# Side-chain swaps at the interface of a nanobody and a GIY-YIG nuclease

The starting design was a 124-residue nanobody set against a largely helical patch of a GIY-YIG nuclease from Pseudomonadota, possibly one domain of a larger protein. All structures and binding effects described here were computed, and none was measured.

Target sequence: MKRQPTVYILASKGNGTLYTGVTSDLVKRVWQHREELAEGFTKKYSVKTLVWFEQHSTMETAITSEKLIKNWKRAWKIRLIKESNPEWRDLYQEIL

Starting nanobody, numbered sequentially along the chain: QVQLQESGGGLVQPGGSLRLSCAASGRTFSIFAMGWFRQAPGKGREFVASIGLIERTTDYTDSVKGRFTISRDNAKNTMYLQMNNLKPEDTATYYCARGRGLAATSSEEKYRHWGQGTQVTVSS

Predicted structure:
Amino acid sequence: MKRQPTVYILASKGNGTLYTGVTSDLVKRVWQHREELAEGFTKKYSVKTLVWFEQHSTMETAITSEKLIKNWKRAWKIRLIKESNPEWRDLYQEIL
Amino acid sequence: QVQLQESGGGLVQPGGSLRLSCAASGRTFSIFAMGWFRQAPGKGREFVASIGLIERTTDYTDSVKGRFTISRDNAKNTMYLQMNNLKPEDTATYYCARGRGLAATSSEEKYRHWGQGTQVTVSS
Repeated sequence: MKRQPTVYILASKGNGTLYTGVTSDLVKRVWQHREELAEGFTKKYSVKTLVWFEQHSTMETAITSEKLIKNWKRAWKIRLIKESNPEWRDLYQEIL
Repeated sequence: QVQLQESGGGLVQPGGSLRLSCAASGRTFSIFAMGWFRQAPGKGREFVASIGLIERTTDYTDSVKGRFTISRDNAKNTMYLQMNNLKPEDTATYYCARGRGLAATSSEEKYRHWGQGTQVTVSS
């Protein structure tokens, strides 16, 4: 896929622990999470499966979206994920 | 389940105005992008306008810029299309659609749920 500003959600498993992030290079960033090369929450809790993402035209819009999603109730995050990915599939192969 | 109901279509003279409404039922209207598409007789469905979760993120097809305005009222679960200075070329069935994500987009495949359509006819 093209490199663009992207907001994304990782999960530890289907309906598991969630992490929201933003990046300008989704493939590289998800690879880093999958290899546990990024320190912090995702490494500590093995939150590395890409379950949702959205490309944006600007980094400003992507960051704003990331901040909004981070403040959502868990139920809203799950609804967002399941709208496009009801089976909680690992989307990594689809972005390569 | 999400259901979308368009209203506000009708017959109007060139130069006239109409306001379309799209009432959404079901969960989480306020977190998804919304859009308007239209289909004239004998043609494919084309993008008209979209509005994202972030209010300032709107997109319009070139032929309607400056004449049409998309808006949303999340408290009422309703999206609107204000159509001014209507032209015969605007004659079509207008469909509202709810996106799979947050961002305004012209890409039809990004919309999961669709209304039944409302007819707009611009004629003398």

In the nanobody's CDR1 loop, Arg27 and Thr28 lay against target Arg79, Ile31 against target Trp72 and Trp76, and Phe32 against target Leu80 and Glu83. In CDR2, Leu53 and Ile54 covered target Leu68, with Ile54 also reaching Thr64.

From CDR3, Leu102 sat among target Trp52, Ile69, Trp72 and Leu80, and its backbone and that of Ala103 hydrogen-bonded to target Glu54. The nanobody's Arg98 and Arg112 formed salt bridges with target Glu83, and its His113 added a hydrogen bond there.

Each variant was made from, and compared with, the parent sequence, meaning the best design up to that point.

## The charges around target Arg79 and Glu83

Swapping Arg27 to Glu and Arg98 to Asn gave a predicted loss. Arg27 had sat close to the like charge of target Arg79, so an acid there might have seemed a natural partner. However, neutral Asn98 could not replace the salt bridge to target Glu83. The variant had no reliable pose, which left the separate effects unclear, and the parent sequence stayed.

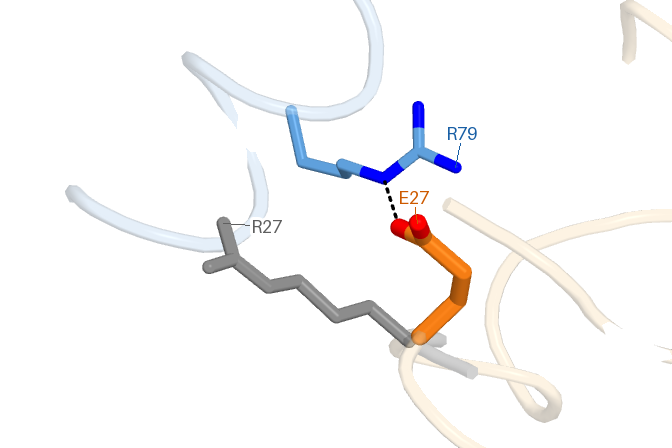
Arg27 to Glu beside target Arg79, with the old side chain gray, the new one orange and target residues blue, as in all the close-ups. Only one of the repeated predictions is pictured each time, with dashes for its possible hydrogen bonds; the discussion ignores those that don't recur across predictions.

With Arg98 to Tyr and Arg112 to Tyr, the variant scored far below the parent sequence. Both arginines had paired with target Glu83. Tyrosine can donate a hydrogen bond but has no positive charge, so losing the salt bridges was a plausible cause, although the new complex could not be placed with confidence.

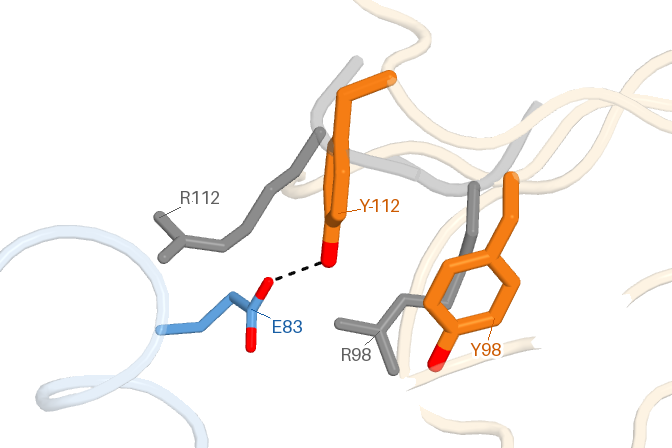
Arg98 to Tyr and Arg112 to Tyr, shown with target Glu83.

Arg27 to Asn together with Arg98 to Glu made the nanobody less likely to bind, by the model. Asn27 only grazed target Arg79, while Glu98 formed a salt bridge with that arginine in place of the old one to target Glu83. Ile31 also reached target Leu80. These new contacts apparently did not repay what the two arginines had supplied.

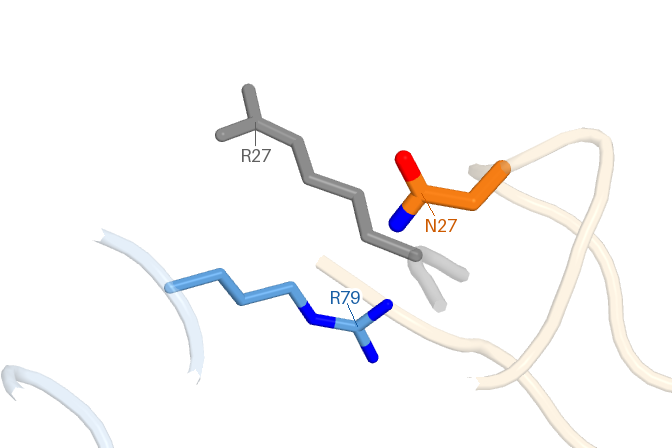
Arg27 to Asn, shown with target Arg79.

## The hydrophobic face and its borders

Arg100 to Ile and Ala103 to Ile brought a predicted gain. Arg100 had only brushed the target, whereas Ile100 rested against target Glu83. Ile103 lacked alanine's backbone hydrogen bond to target Glu54, but packed against both that residue and target His56. Ile54 of the nanobody also picked up target Ser65. Even charged residues expose carbon atoms, and covering these with nonpolar side chains may have improved the fit. This variant became the parent sequence.

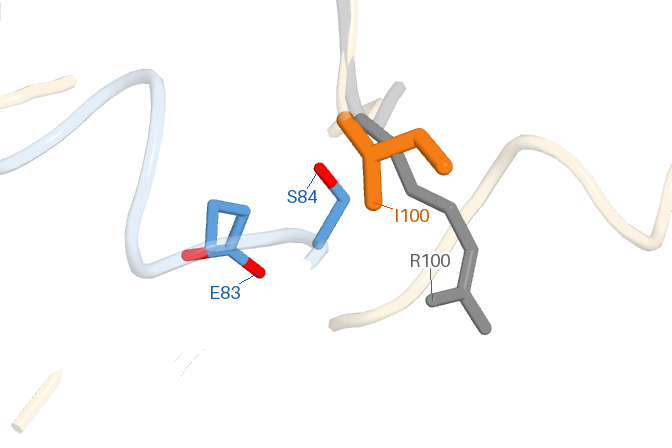
Arg100 to Ile, shown with target Glu83 and Ser84.

The variant carrying Ile31 to Val and Leu53 to Ile scored above its parent. Val31, though smaller, kept target Trp72 and Trp76 and added Leu80. Position 53 shifted from target Leu68 to Trp72, and the nanobody's Ser30 came to rest on target Trp76. Small changes of shape seemed to seat the loops more snugly on the tryptophans, though neither swap was tried alone. Both were carried forward.

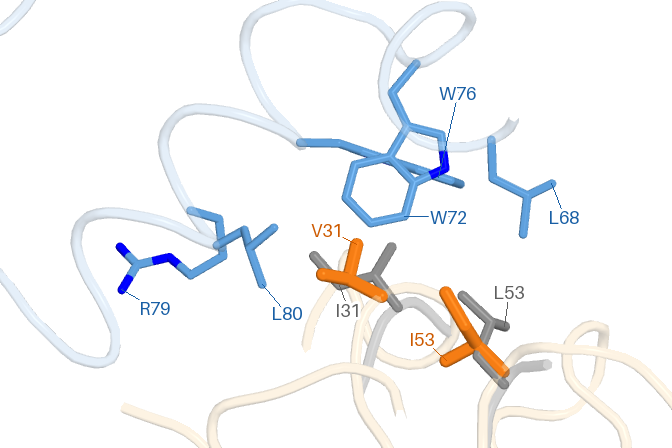
Ile31 to Val and Leu53 to Ile among target Leu68, Trp72, Trp76, Arg79 and Leu80.

A large predicted loss followed Ile100 to Thr and Leu102 to Phe. In the parent sequence, Ile100 lay on target Glu83 and Ser84, and Leu102 was enclosed by target Trp52, Glu54, Ile69 and Leu80. A rigid ring may have crowded that pocket, while threonine offered less nonpolar surface. With no trustworthy pose for the variant, both explanations remained conjecture.

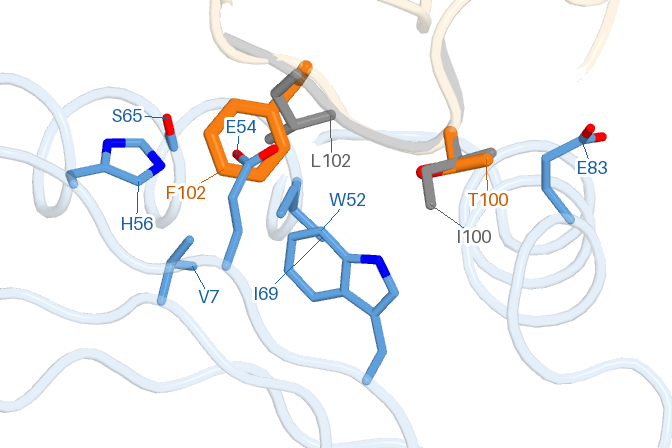
Leu102 to Phe and Ile100 to Thr, laid onto the parent's pose with target Val7, Trp52, Glu54, His56, Ser65, Ile69 and Glu83.

Phe32 to Pro, on its own, left the design far less likely to bind, by the model. The phenyl ring had spanned target Arg79, Leu80 and Glu83, but proline made no lasting contact. The nanobody's Phe29 moved onto target Arg79 and Leu80, while Thr28, Ser30 and Val31 each lost packing. Proline's short reach and constrained backbone probably disturbed the whole of CDR1.

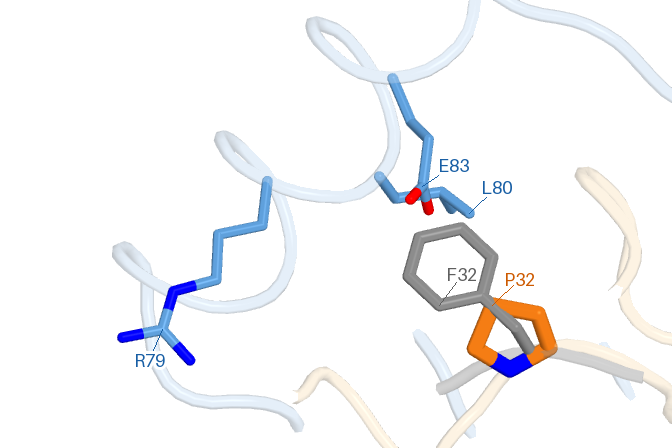
Phe32 to Pro, shown with target Arg79, Leu80 and Glu83.

Ser30 to Leu with Arg112 to Lys scored below the parent sequence. Leu30 lay on target Trp76, as serine had. Lys112 kept the hydrogen bond to the backbone of target Glu83 and also packed against that residue. The contacts did not explain the drop.

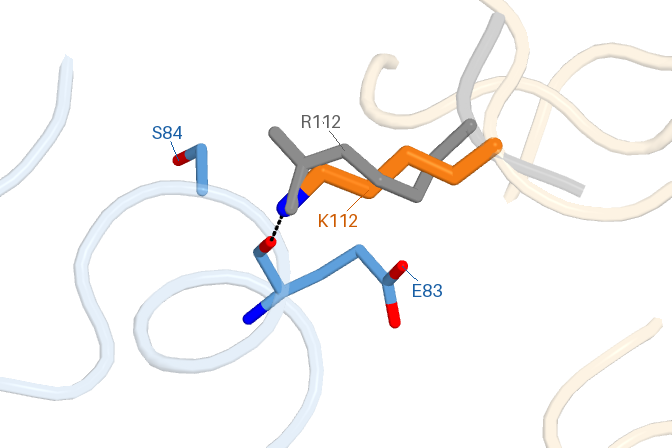
Arg112 to Lys, shown with target Glu83 and Ser84.

## CDR2 and the loops beside it

The single swap of Arg56 to Asn produced a predicted gain. Neither side chain at this CDR2 position held a steady contact with the target, so any benefit was presumably indirect, perhaps through loop shape or reduced positive charge. Asn56 joined the parent sequence.

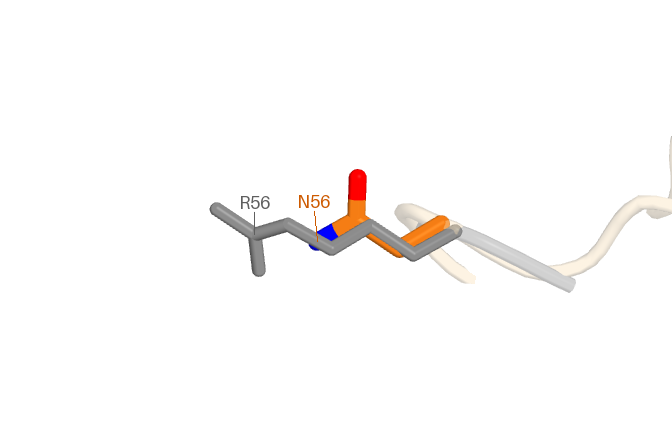
Arg56 to Asn, with no target residue near enough to be drawn.

Combining Phe32 to Leu with Leu102 to Ile gave a variant that scored far below its parent. Of the ring's former partners, Leu32 kept only target Glu83. Ile102 retained its backbone hydrogen bond to target Glu54, but its packing shrank to target Ile69. CDR1 also rearranged, with Phe29 moving onto target Arg79 and Leu80 and with Arg27 and Ser30 leaving target Trp76. Both swaps preserved hydrophobicity, which suggested that shape mattered as well.

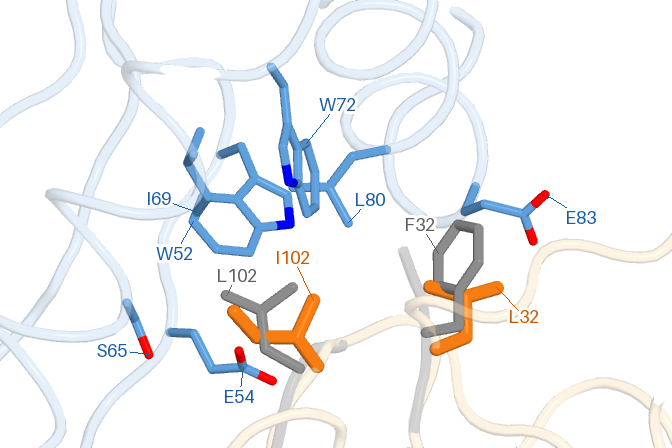
Leu102 to Ile and Phe32 to Leu among target Trp52, Glu54, Ser65, Ile69, Trp72, Leu80 and Glu83.

Ile54 to Thr, paired with Leu102 to Ile, was a predicted loss. Thr54 lay on target Thr64 and Leu68, where isoleucine had covered Thr61 and Thr64. Ile102 held target Trp52 and Leu80 but no longer packed on Ile69 or Glu54. Branching nearer the backbone may have suited the pocket less well, or the more polar Thr54 may have been responsible. New bonds from Ile103 to target Glu54 and from Arg112 to target Glu83 did not rescue the variant.

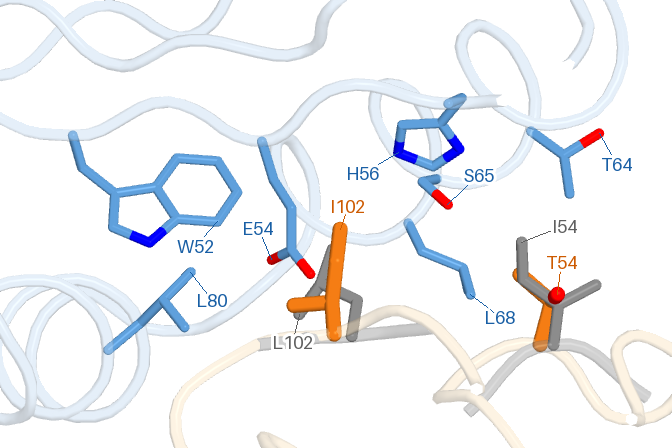
Leu102 to Ile and Ile54 to Thr among target Trp52, Glu54, His56, Thr64, Ser65, Leu68 and Leu80.

## CDR3 and CDR1, from target Glu83 to the strand at Glu54

After His113 to Asn, the design scored about level with the parent sequence. The hydrogen bond from position 113 to target Glu83 disappeared, while Arg112 gained a salt bridge to the same glutamate, possibly compensating. The parent sequence kept its histidine.

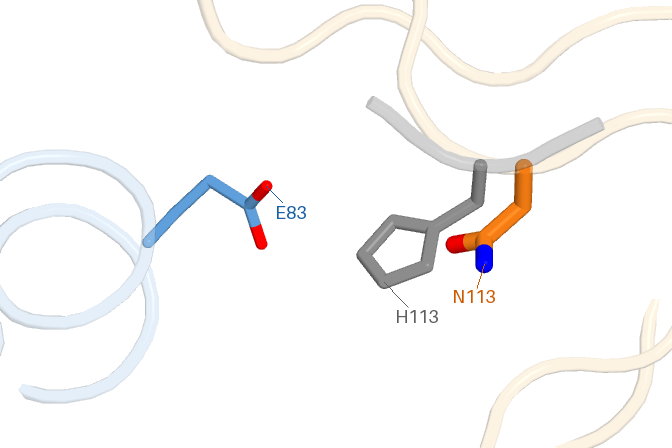
His113 to Asn, shown with target Glu83.

Arg98 to Tyr and Ile103 to Arg together caused a large predicted loss. Arg103 still packed on target Glu54 and His56 and added a hydrogen bond to the backbone of target Gln55. Tyr98, however, had no stable contact to replace the salt bridge with target Glu83. CDR1 also slipped, with Arg27 moving from target Trp76 toward the like charge of Arg79. The missing bridge was a likely contributor, since every variant lacking Arg98 so far had fallen behind.

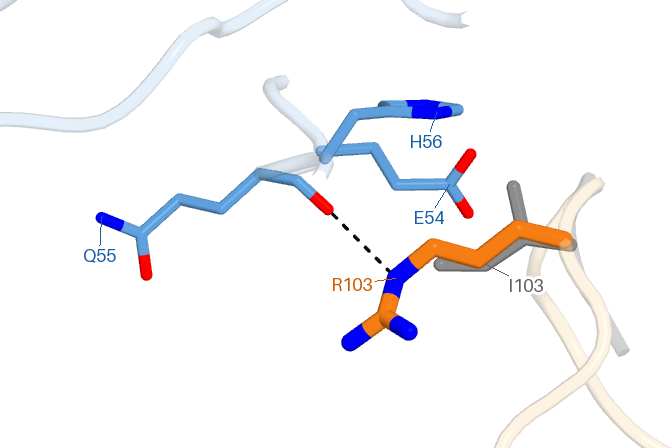
Ile103 to Arg, shown with target Glu54, Gln55 and His56.

The nanobody with Phe32 to Leu and Ile54 to Leu was less likely to bind than its parent, by the model. Leu54 kept the contacts with target Thr61 and Thr64. Leu32 again reached only target Glu83, and Arg27 and Ser30 again came away from target Trp76. The contacts pointed more toward position 32, although the pairing left that uncertain.

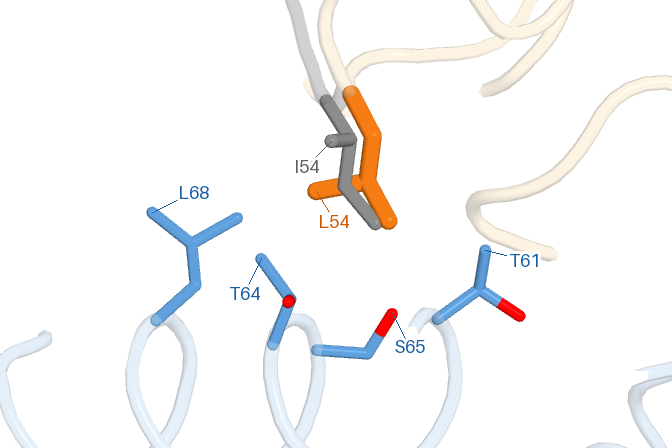
Ile54 to Leu, shown with target Thr61, Thr64, Ser65 and Leu68.

Phe32 to Met alone scored far below the parent sequence. Methionine reached target Leu80 and Glu83 but missed Arg79. Arg27 and Ser30 lost their hold on target Trp76, and Val31 lost target Leu80, despite some added contacts in CDR3. A flexible chain seemed unable to replace the broad, flat ring, which may have supported the neighboring CDR1 residues as well as covering the target.

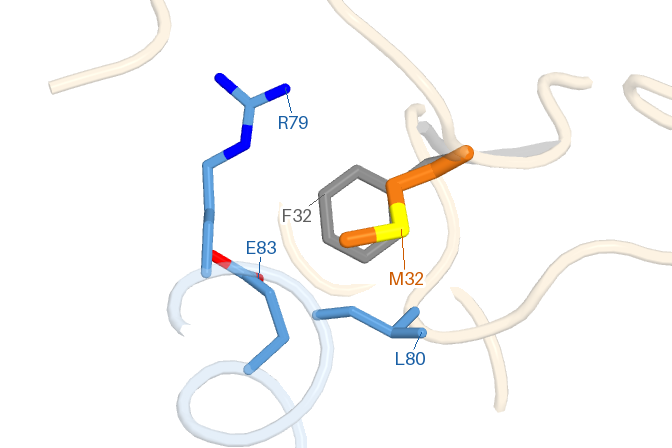
Phe32 to Met, shown with target Arg79, Leu80 and Glu83.

Swapping Arg98 to Ser and Leu102 to Ile resulted in a predicted loss. Ser98 made no persistent contact, although Arg112 took up a salt bridge with target Glu83. Ile102 once more kept target Trp52 and Leu80 while giving up packing on Ile69 and Glu54. Either the lost charge or the altered pocket fit could have accounted for the result.

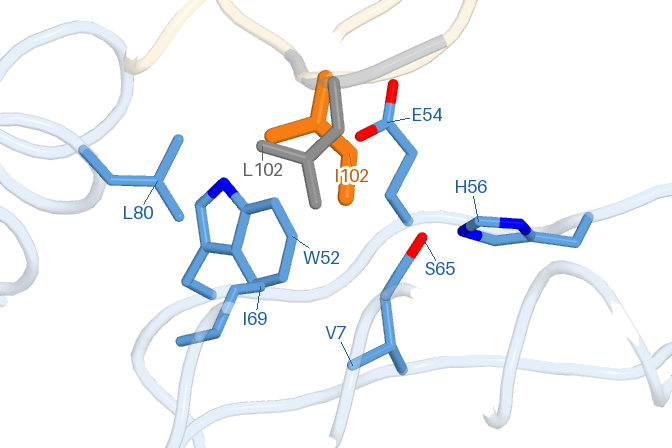
Leu102 to Ile among target Val7, Trp52, Glu54, His56, Ser65, Ile69 and Leu80.

Returning Ile103 to Ala made the design less likely to bind, by the model. Alanine recovered its backbone hydrogen bond to target Glu54 but lost the packing on that residue and on target His56. Leu102 shifted toward target Ser65 and Trp72. This lone swap suggested that the larger side chain was worth more than the hydrogen bond, and that Ile103 had contributed to the earlier predicted gain alongside Ile100. The parent sequence kept Ile103.

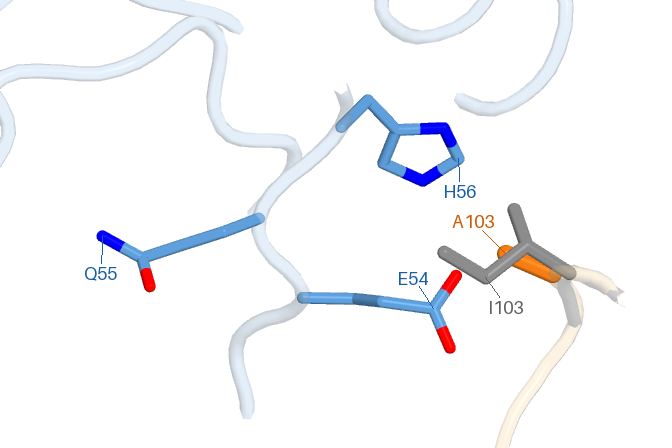
Ile103 to Ala, shown with target Glu54, Gln55 and His56.

## The resulting complex

The best design overall carried Ile31 to Val, Leu53 to Ile, Arg56 to Asn, Arg100 to Ile and Ala103 to Ile. It scored far above the starting design, and its interface was predicted with confidence.

Final nanobody: QVQLQESGGGLVQPGGSLRLSCAASGRTFSVFAMGWFRQAPGKGREFVASIGIIENTTDYTDSVKGRFTISRDNAKNTMYLQMNNLKPEDTATYYCARGIGLIATSSEEKYRHWGQGTQVTVSS

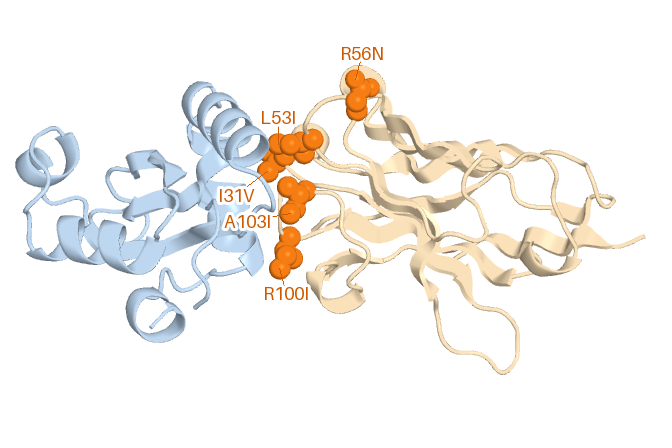
The whole final complex, with the target pale blue, the nanobody pale orange and the side chains that differ from the start as orange spheres.

## What this target wants from a binder

The predictions favored an aromatic ring at nanobody position 32, lying across target Arg79, Leu80 and Glu83. They also favored Leu102 in the pocket lined by target Trp52, Ile69 and Leu80, and Arg98 paired with target Glu83, though those two positions were only ever changed alongside others. Arg112 and His113 supplied further hydrogen bonds to that glutamate, but the histidine appeared replaceable.

Around these positions, the model preferred branched nonpolar side chains. Ile103, over target Glu54 and His56, had the most direct support. Val31 and Ile53 at the target's tryptophans and Ile100 on target Glu83 were favored as parts of paired swaps, and Ile54 remained on target Thr61 and Thr64. Away from the contact surface, Asn was preferred to Arg at nanobody position 56.

The predictions argued against replacing Phe32 with proline or a nonaromatic hydrophobic chain, and against shrinking Ile103 to alanine. With less certainty, they also argued against removing the positive charge at position 98 or reshaping Leu102, even to its isomer isoleucine.